Antibody Fv design against arsenate reductase

The target is arsenate reductase (glutaredoxin) from Bacteroidota, with unprefixed residue names: MTTIYHNPRCGKSREGLAIMEQSGQEFQIIKYLDTPLSKEDIQKLLKKLQYKPIELIRQKETIWKEHFKGKELSDEQIIEAMVQYPKLIERPIVVVGNKAVVGRPPEKIKDLL

The starting Fv, with heavy (H:) and light (L:) chains each numbered sequentially: VH: EVQLQQSGPELVKPGASVKMSCKASGYTLTFYLMHWVKQKPGQGLEWIGYIFFKDGSAKYNEKFKGKATLTSDKSSSTAYMELSSLTSEDSAVYYCARDPYFDYWGQGTLVTVSA VL: DIVMTQSPATLSVTPGDRVSLSCRASQSIGDELHWYRQKSHESPRLLIKYADESVSGIPSRFSGSGSGSDFTLSINSVEPEDVGVYYCQNDDIDTSTFGSGTKLEIK

Predicted complex (target, then binder):
């Protein structure tokens, strides 16, 4: 099922949503700050993105800088950080079938549609 | 090309209401939020709120709740803002602008409230 | 509510000067900050999006930097056409906010 993981407070996430709307395709919206993702959900996203966990982290976030930056963290610990602090998850994420992209820049979404 | 064409200037009396328009062209307006921004003469920019044409939902800056009402008409690709119970504090230029990062602005509608 | 504080309020410069305009948010806004220039009797014009991203059609002398709560717009070599008021904006769907502006004047 085509899906956008969306944060309405983020401009680039809103750009991604507009691209999804313009495509004419049916899709689901998951507001992942309202309905937190499980560890398994994040693992599936990372596999579809072909990302290491650190690549999905918003490293400029205050939470990351204060609590995680500079520590030796395993992939597992980085995933747990995203479960505990969903604001760390880079957005938007668009999933089509077995593939996904982070819409940064938002036009990458068009490549998947 | 994207264009936001606003209605012409308004001269109105205190206590009255005024309704202005912002007609969008060059893109599918139902996929974007339309914002409204106030600028009093010689002053800065003040965000009023937005409307989403797809479902008609609006969000307002708390300062403008009860003052501004945002509506839209999909068939004419037009967003509207109505200002009620006008006072001299409402004399300003009002802009519409497209979300996000406001890359397109209307030319502004001047509202003058004068006895 | 997020408060956007711009400084200086007015900046008088000579053509060719390098200038920096400051914008500070009262709390962290990541990179959700945009810069605009408004010339007299005109609508605002987007100069820089997302703190540091260039905008098509904007001269390369304009650049942005910063993240979190402290942001800078730089003009490498000011031209007479750059006269106007510069605004920063936090683009948050719930509480979008503009700074008070920096007026740029030519001596």
């Amino acid at each position: 099922m085509t899906t956008i993981y969306h944060n309405p407070r983020c401009g680039k996430s809103r750009e991604g949503l507009a691209i999804m709307e313009q495509s004419g395709q049916e899709f689901q919206i998951i507001k992942y700050l309202d309905t937190p993702l499980s560890k398994e959900d994040i693992q599936k996203l990372l596999k579809k993105l072909q990302y290491k966990p650190i690549e999905l982290i918003r490293q400029k976030e205050t939470i990351w800088k204060e609590h995680f930056k500079g520590k030796e963290l395993s992939d597992e610990q980085i995933i747990e950080a995203m479960v505990q602090y969903p604001k760390l998850i880079e957005r938007p994420i668009v999933v089509v079938g077995n593939k996904a992209v982070v819409g940064r820049p938002p036009e990458k979404i068009k490549d998947l549609l | 090309e994207v264009q936001l064409q606003q209605s012409g200037p308004e001269l109105v009396k205190p206590g009255a209401s005024v309704k202005m328009s912002c007609k969008a062209s060059g893109y599918t307006l139902t996929f974007y939020l339309m914002h409204w921004v106030k600028q009093k003469p010689g002053q800065g920019l003040e965000w009023i709120g937005y409307i989403f044409f797809k479902d008609g939902s609006a969000k307002y800056n708390e300062k403008f709740k009860g003052k501004a009402t945002l509506t839209s008409d999909k068939s004419s690709s037009t967003a509207y803002m109505e200002l009620s119970s006008l006072t001299s504090e409402d004399s300003a230029v009002y802009y519409c602008a497209r979300d996000p990062y406001f890359d397109y602005w209307g030319q502004g509608t001047l509202v003058t409230v004068s006895a | 509510d997020i408060v956007m504080t711009q400084s200086p309020a007015t900046l008088s410069v000579t053509p060719g000067d390098r200038v920096s305009l400051s914008c500070r948010a009262s709390q962290s806004i990541g990179d959700e900050l945009h810069w605009y220039r408004q010339k007299s009797h005109e609508s605002p014009r987007l100069l820089i999006k997302y703190a540091d991203e260039s905008v098509s059609g904007i001269p390369s002398r304009f650049s942005g930097s910063g993240s979190g709560s402290d942001f800078t717009l730089s003009i490498n070599s000011v031209e007479p056409e750059d006269v106007g008021v510069y605004y920063c904006q936090n683009d948050d769907i719930d509480t979008s906010t503009f700074g008070s502006g920096t007026k740029l004047e030519i001596k």

All structures and binding outcomes here are computed predictions, not measurements.

Round 1. The edits are H:Leu29Val, H:Tyr32Ser, H:Tyr101Pro and L:Thr95Ser. H:Tyr32 (CDR-H1) packs against Ala18 and hydrogen-bonds to Gln22, H:Tyr101 (CDR-H3) hydrogen-bonds to Glu15, and the other two make no steady contact. Predicted affinity is far lower than for the starting design, which remains the reference. No reliable pose emerges. Proline cannot donate a hydrogen bond and may distort CDR-H3, but its share is unknown.

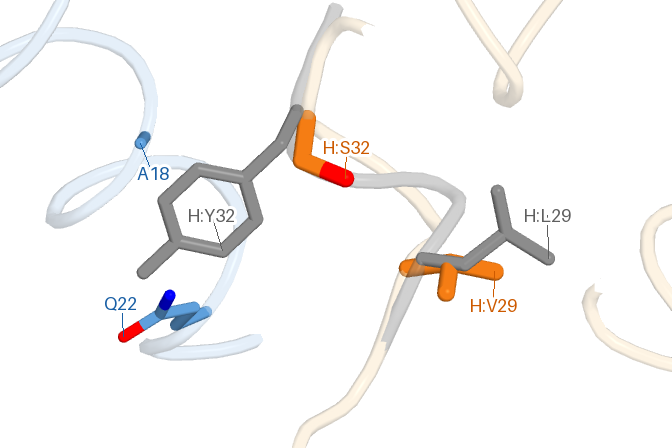
H:Tyr32Ser and H:Leu29Val near Ala18 and Gln22, with old side chains gray, new ones orange and target residues blue. These views use one predicted model apiece and draw its polar contacts as dashes; the description keeps to bonds found in a majority of the models.

Round 2. L:Asp91Ser and L:Asp92Tyr replace CDR-L3 acids that form salt bridges with Arg14 and Arg9, respectively. The variant is predicted to bind much worse. Its placement is uncertain, leaving open whether the lost charges or the new side chains are responsible.

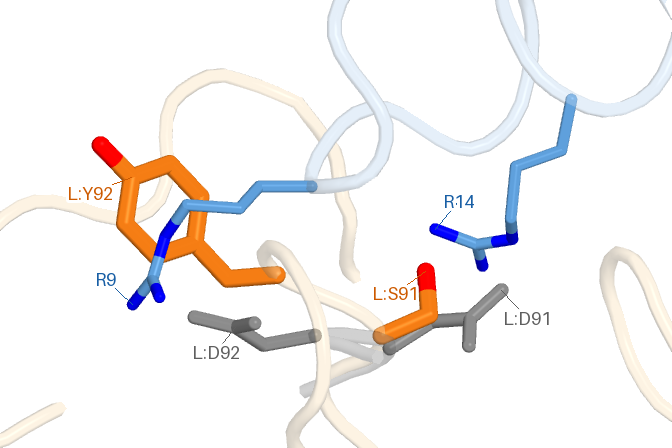
L:Asp92Tyr and L:Asp91Ser with Arg9 and Arg14.

Round 3. This round combines H:Phe31Tyr, H:Tyr101His and L:Gly30Glu. H:Phe31 lies against Glu21 and Gln22, H:Tyr101 bonds to Glu15, and L:Gly30 (CDR-L1) has no steady partner. The set is expected to enhance affinity and becomes the reference. H:Tyr31 keeps the same packing, while H:His101 only grazes Glu15. L:Glu30 forms salt bridges with Arg58 and Arg91 despite nearby Glu61, and L:Glu32 loses its own bridge to Arg91. Pairing one acid with two arginines plausibly helps, though that edit is not isolated.

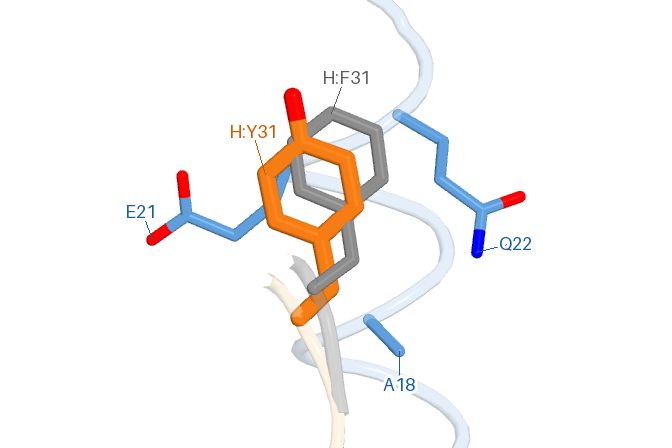
H:Phe31Tyr with Ala18, Glu21 and Gln22.

Round 4. L:Glu30Leu, L:Asp31Tyr, L:Glu32Ser and L:Asp91Asn neutralize four acids. L:Glu30 pairs with Arg58 and Arg91, L:Asp31 with Arg104, and L:Asp91 with Arg14, while L:Glu32 touches Cys10 and hydrogen-bonds to the Gly11 backbone. The variant comes out far behind in the prediction, with no dependable pose. Stripping so much negative charge opposite an arginine-rich surface is a likely cause.

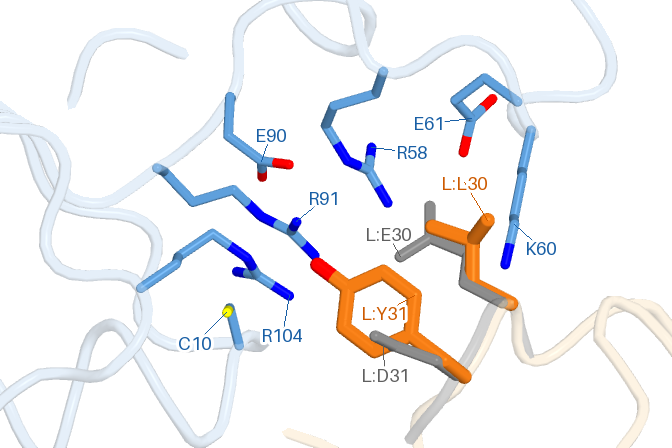
L:Glu30Leu and L:Asp31Tyr near Arg58, Arg91 and Arg104.

Round 5. The edits are H:Lys54Leu, H:Asp99Gly, L:Asp31Glu and L:Glu32Gly. The first three old residues form salt bridges with Glu21, Arg14 and Arg104, respectively, and L:Glu32 meets Cys10 and Gly11. Together they are expected to reduce affinity sharply. The binding geometry is unresolved, but losing charged partners on both chains probably matters.

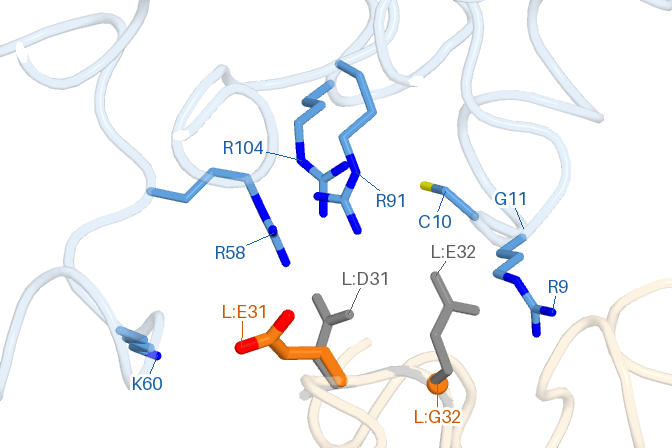
L:Asp31Glu and L:Glu32Gly near Cys10, Gly11 and Arg104.

Round 6. H:Tyr31Thr, L:Ser28Asn and L:Glu32Leu are tested together. H:Tyr31 packs against Glu21 and Gln22, L:Ser28 has no steady contact, and L:Glu32 bonds to the Gly11 backbone. Predicted affinity is much lower. H:Thr31 adds contact with Ala18 and a hydrogen bond to Gln22, and L:Asn28 bonds to Thr62, while L:Leu32 touches only Cys10. The new bonds apparently cannot offset losing the aromatic ring, the Gly11 bond, or both.

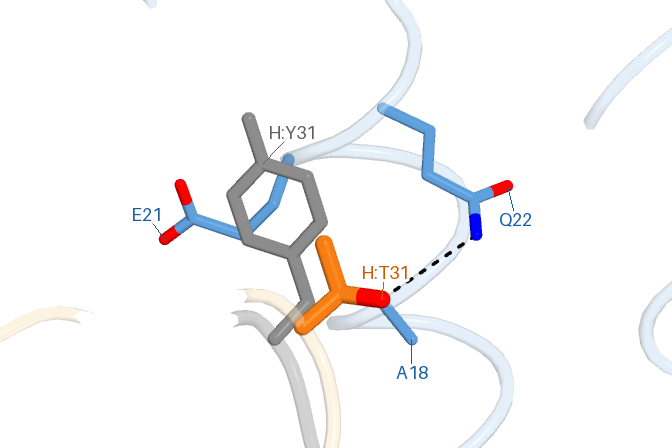
H:Tyr31Thr with Ala18, Glu21 and Gln22.

Round 7. L:Asp91Ser removes the acid paired with Arg14, and L:Ile93Asp replaces a side chain resting on Pro8 and Arg9. This pair is predicted to bind worse. L:Ser91 only brushes Arg9 and Arg14, and L:Asp93 gains a salt bridge to Arg9 but leaves Pro8. Position L:93 may be better served by nonpolar packing than by another charge.

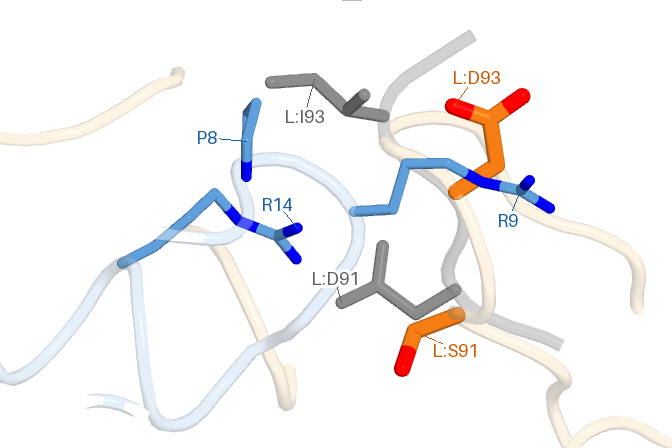
L:Ile93Asp and L:Asp91Ser with Pro8, Arg9 and Arg14.

Round 8. The edits are H:Tyr31Phe, H:Tyr32Ser, H:His101Gly and L:Glu30Gly. The two tyrosines cover Ala18, Glu21 and Gln22 between them, H:His101 grazes Glu15, and L:Glu30 bridges Arg58 and Arg91. The prediction puts the variant far behind and gives no trustworthy pose. Losing the L:Glu30 bridges may contribute, although the starting design docks without them.

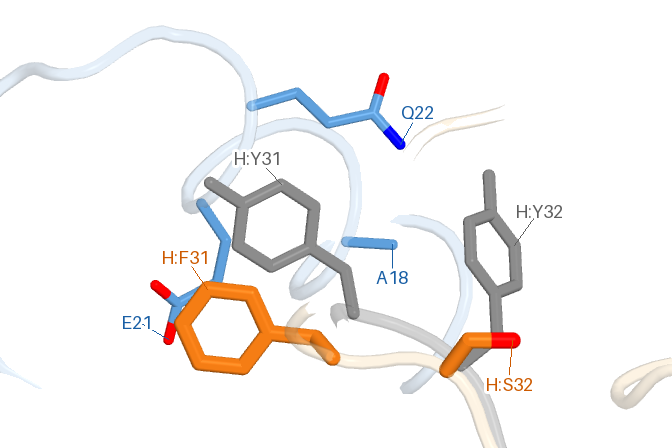
H:Tyr31Phe and H:Tyr32Ser with Ala18, Glu21 and Gln22.

Round 9. H:Phe52Asp and H:Lys54Asp alter CDR-H2, where H:Phe52 has no steady target contact and H:Lys54 pairs with Glu21. Predicted affinity is far lower. No clear pose is found, but replacing an attractive charge with acids near Glu21 would be expected to cause repulsion.

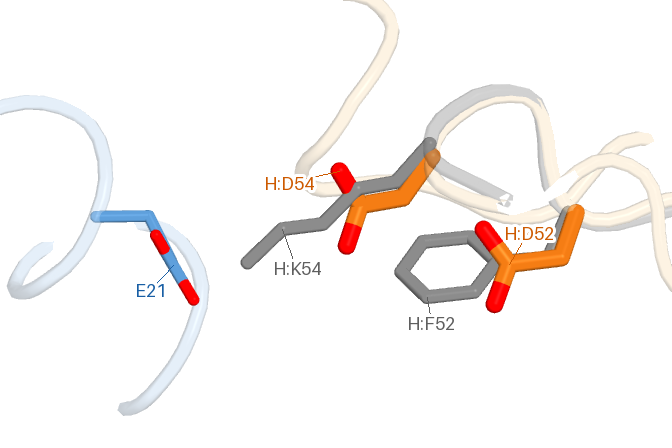
H:Lys54Asp and H:Phe52Asp with Glu21.

Round 10. This round makes L:Glu32Tyr, L:Glu53Tyr, L:Asp91Pro and L:Asp92Gly. L:Glu32 contacts Cys10 and Gly11, and the others form salt bridges with Lys12, Arg14 and Arg9, respectively. The variant is predicted to bind far worse, and its position is uncertain. As in round 4, wholesale loss of acids probably spoils the match to a basic surface.

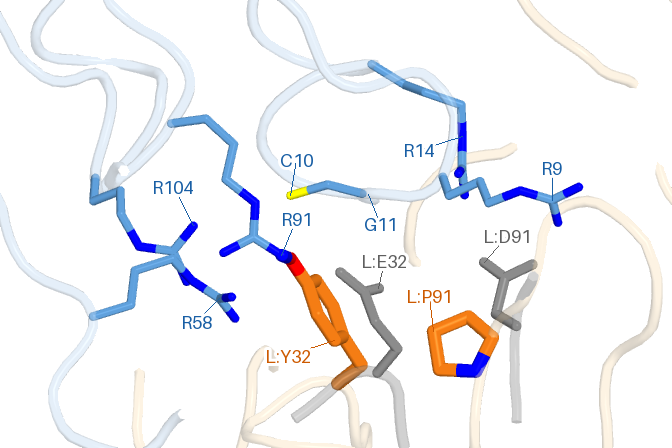
L:Glu32Tyr and L:Asp91Pro near Cys10, Gly11 and Arg14.

Round 11. L:Asp31Ile replaces the partner of Arg104. L:Tyr50Trp replaces a CDR-L2 residue that packs against Gly11 and Lys12 and hydrogen-bonds to Glu15 and the Lys12 backbone. The pair is expected to reduce affinity greatly. No convincing pose results. Isoleucine cannot form the salt bridge, and tryptophan is bulkier and lacks the hydroxyl, so either could be responsible.

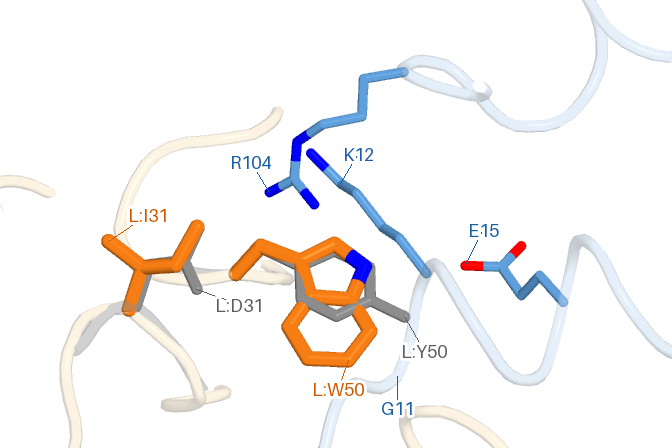
L:Tyr50Trp and L:Asp31Ile with Gly11, Lys12, Glu15 and Arg104.

Round 12. H:Tyr32Ser and L:Asp91Gly shrink residues that contact Ala18 and Gln22, and Arg14, respectively. The variant comes out far ahead in the prediction and becomes the reference. Both new residues make only glancing contact, and L:Ile93 leaves Pro8. However, H:Thr28 now packs against Glu21 and makes a backbone hydrogen bond to Gln22, while the H:Thr30 backbone bonds to Glu21. Removing bulk may let CDR-H1 settle against this helix. H:Tyr32Ser also appears in rounds 1 and 8, so any benefit depends on the accompanying edits.

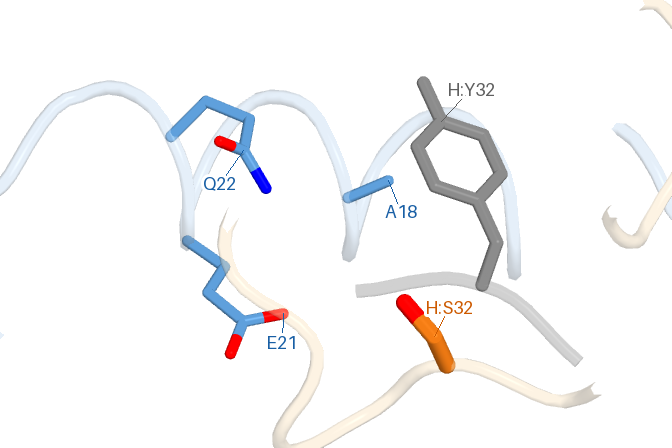
H:Tyr32Ser with Ala18, Glu21 and Gln22.

Round 13. The edits are H:Phe52Glu, H:His101Tyr, L:Glu30Gly and L:Gly91Asp. H:Phe52 has no steady partner, H:His101 now hydrogen-bonds to Glu15, L:Glu30 bridges Arg58 and Arg91, and L:Gly91 skims Arg14. Predicted affinity is much lower. H:Tyr101 keeps the Glu15 bond and L:Asp91 regains Arg14, but H:Glu52 and L:Gly30 have no steady contacts. H:Thr28 loses its Gln22 bond, and H:Pro100 leaves Gly11. The restored salt bridge seems insufficient to cover these losses.

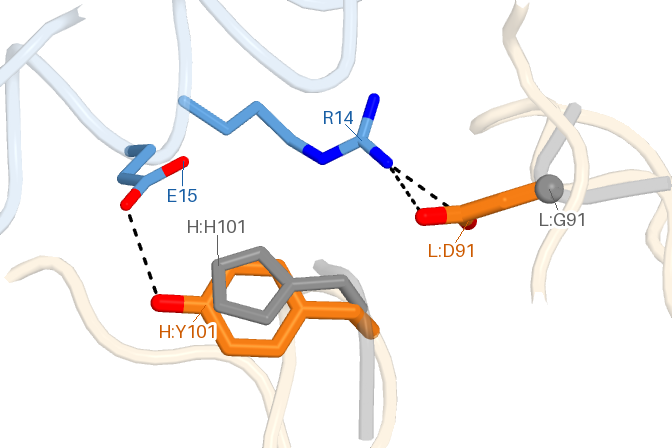
H:His101Tyr and L:Gly91Asp with Arg14 and Glu15.

Round 14. H:Thr28Asn and H:Tyr31Met change CDR-H1. H:Thr28 contacts Glu21 and Gln22, while H:Tyr31 packs against Leu17, Glu21 and Ile29 and bonds to Glu21 through its backbone. The variant is predicted to bind far worse. H:Asn28 hardly reaches the target, and H:Met31 loses Ile29 and the backbone bond. L:Tyr50 gains a bond to the Lys12 backbone, but the links from H:Thr30 to Glu21 and L:Lys49 to Glu15 disappear. The loop probably seats less closely.

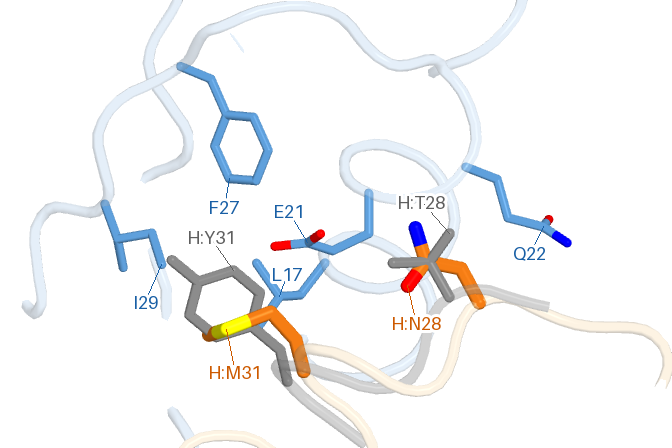
H:Tyr31Met and H:Thr28Asn with Leu17, Glu21, Gln22 and Ile29.

Round 15. This round combines H:Thr28Ala, H:Leu29Asn, L:Asp92Leu and L:Ile93Val. H:Thr28 contacts Glu21 and Gln22, H:Leu29 grazes Glu21, L:Asp92 pairs with Arg9, and L:Ile93 packs against Arg9 and Arg14. The set is expected to enhance affinity and becomes the reference. H:Ala28 keeps the backbone bond and adds packing against Gln22, H:Asn29 stays peripheral, and L:Leu92 has no steady contact. L:Val93 and now H:Leu33 pack against Arg14, while H:His101 loses its Glu15 hydrogen bond. Closer packing may outweigh the lost polar contacts, though no single edit can be credited.

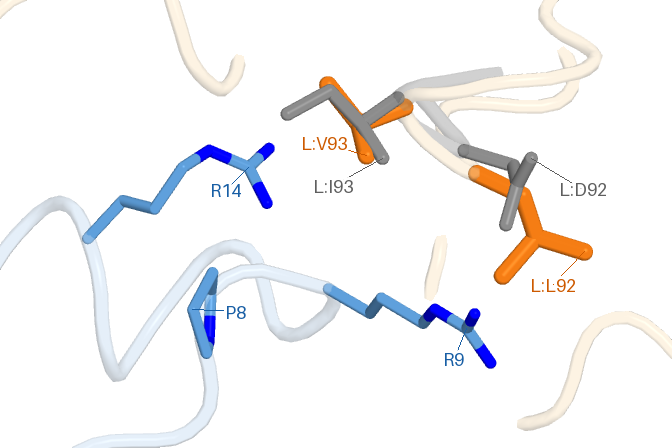
L:Ile93Val and L:Asp92Leu with Pro8, Arg9 and Arg14.

The round 15 design is the best overall, with a confidently modelled interface and far higher predicted affinity than the start. It carries the edits of rounds 3, 12 and 15: VH: EVQLQQSGPELVKPGASVKMSCKASGYANTYSLMHWVKQKPGQGLEWIGYIFFKDGSAKYNEKFKGKATLTSDKSSSTAYMELSSLTSEDSAVYYCARDPHFDYWGQGTLVTVSA VL: DIVMTQSPATLSVTPGDRVSLSCRASQSIEDELHWYRQKSHESPRLLIKYADESVSGIPSRFSGSGSGSDFTLSINSVEPEDVGVYYCQNGLVDTSTFGSGTKLEIK

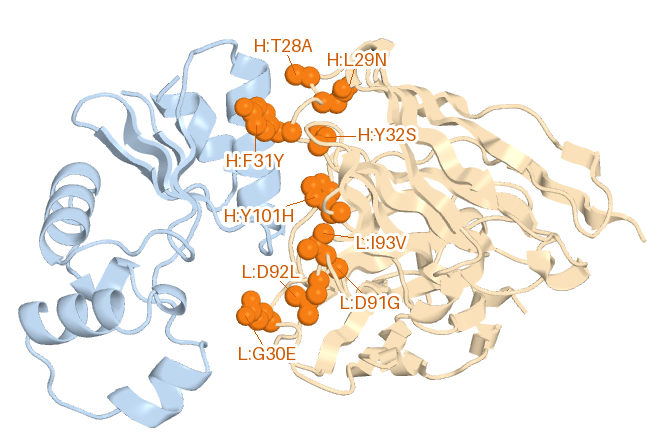
The final complex, with the target pale blue, the binder pale orange and side chains that differ from the start as orange spheres.

The predictions favor an acidic light chain facing the target's basic patch: L:Glu30 for Arg58 and Arg91, L:Asp31 for Lys12 and Arg104, L:Glu53 for Lys12, and L:Glu32 for the Gly11 backbone. L:Tyr50 supplies packing against Gly11 and Lys12 and a hydrogen bond to Glu15, which also pairs with L:Lys49. Arg14 is best met by one acid, H:Asp99, with nonpolar support from H:Leu33 and L:Val93. Acids at L:91 and L:92 are dispensable in this setting, with glycine at L:91.

On the heavy chain, the predictions favor a CDR-H1 lying close against Glu21 and Gln22, with small residues at H:28 and H:32, hydrogen bonds from H:Thr30, and an aromatic H:Tyr31 reaching Leu17, Phe27 and Ile29. They disfavor stripping acids from CDR-L1, adding acids to CDR-H2 or L:93, replacing the ring at H:31, and enlarging L:Tyr50. Because every round combines edits, these preferences remain inferences about individual positions.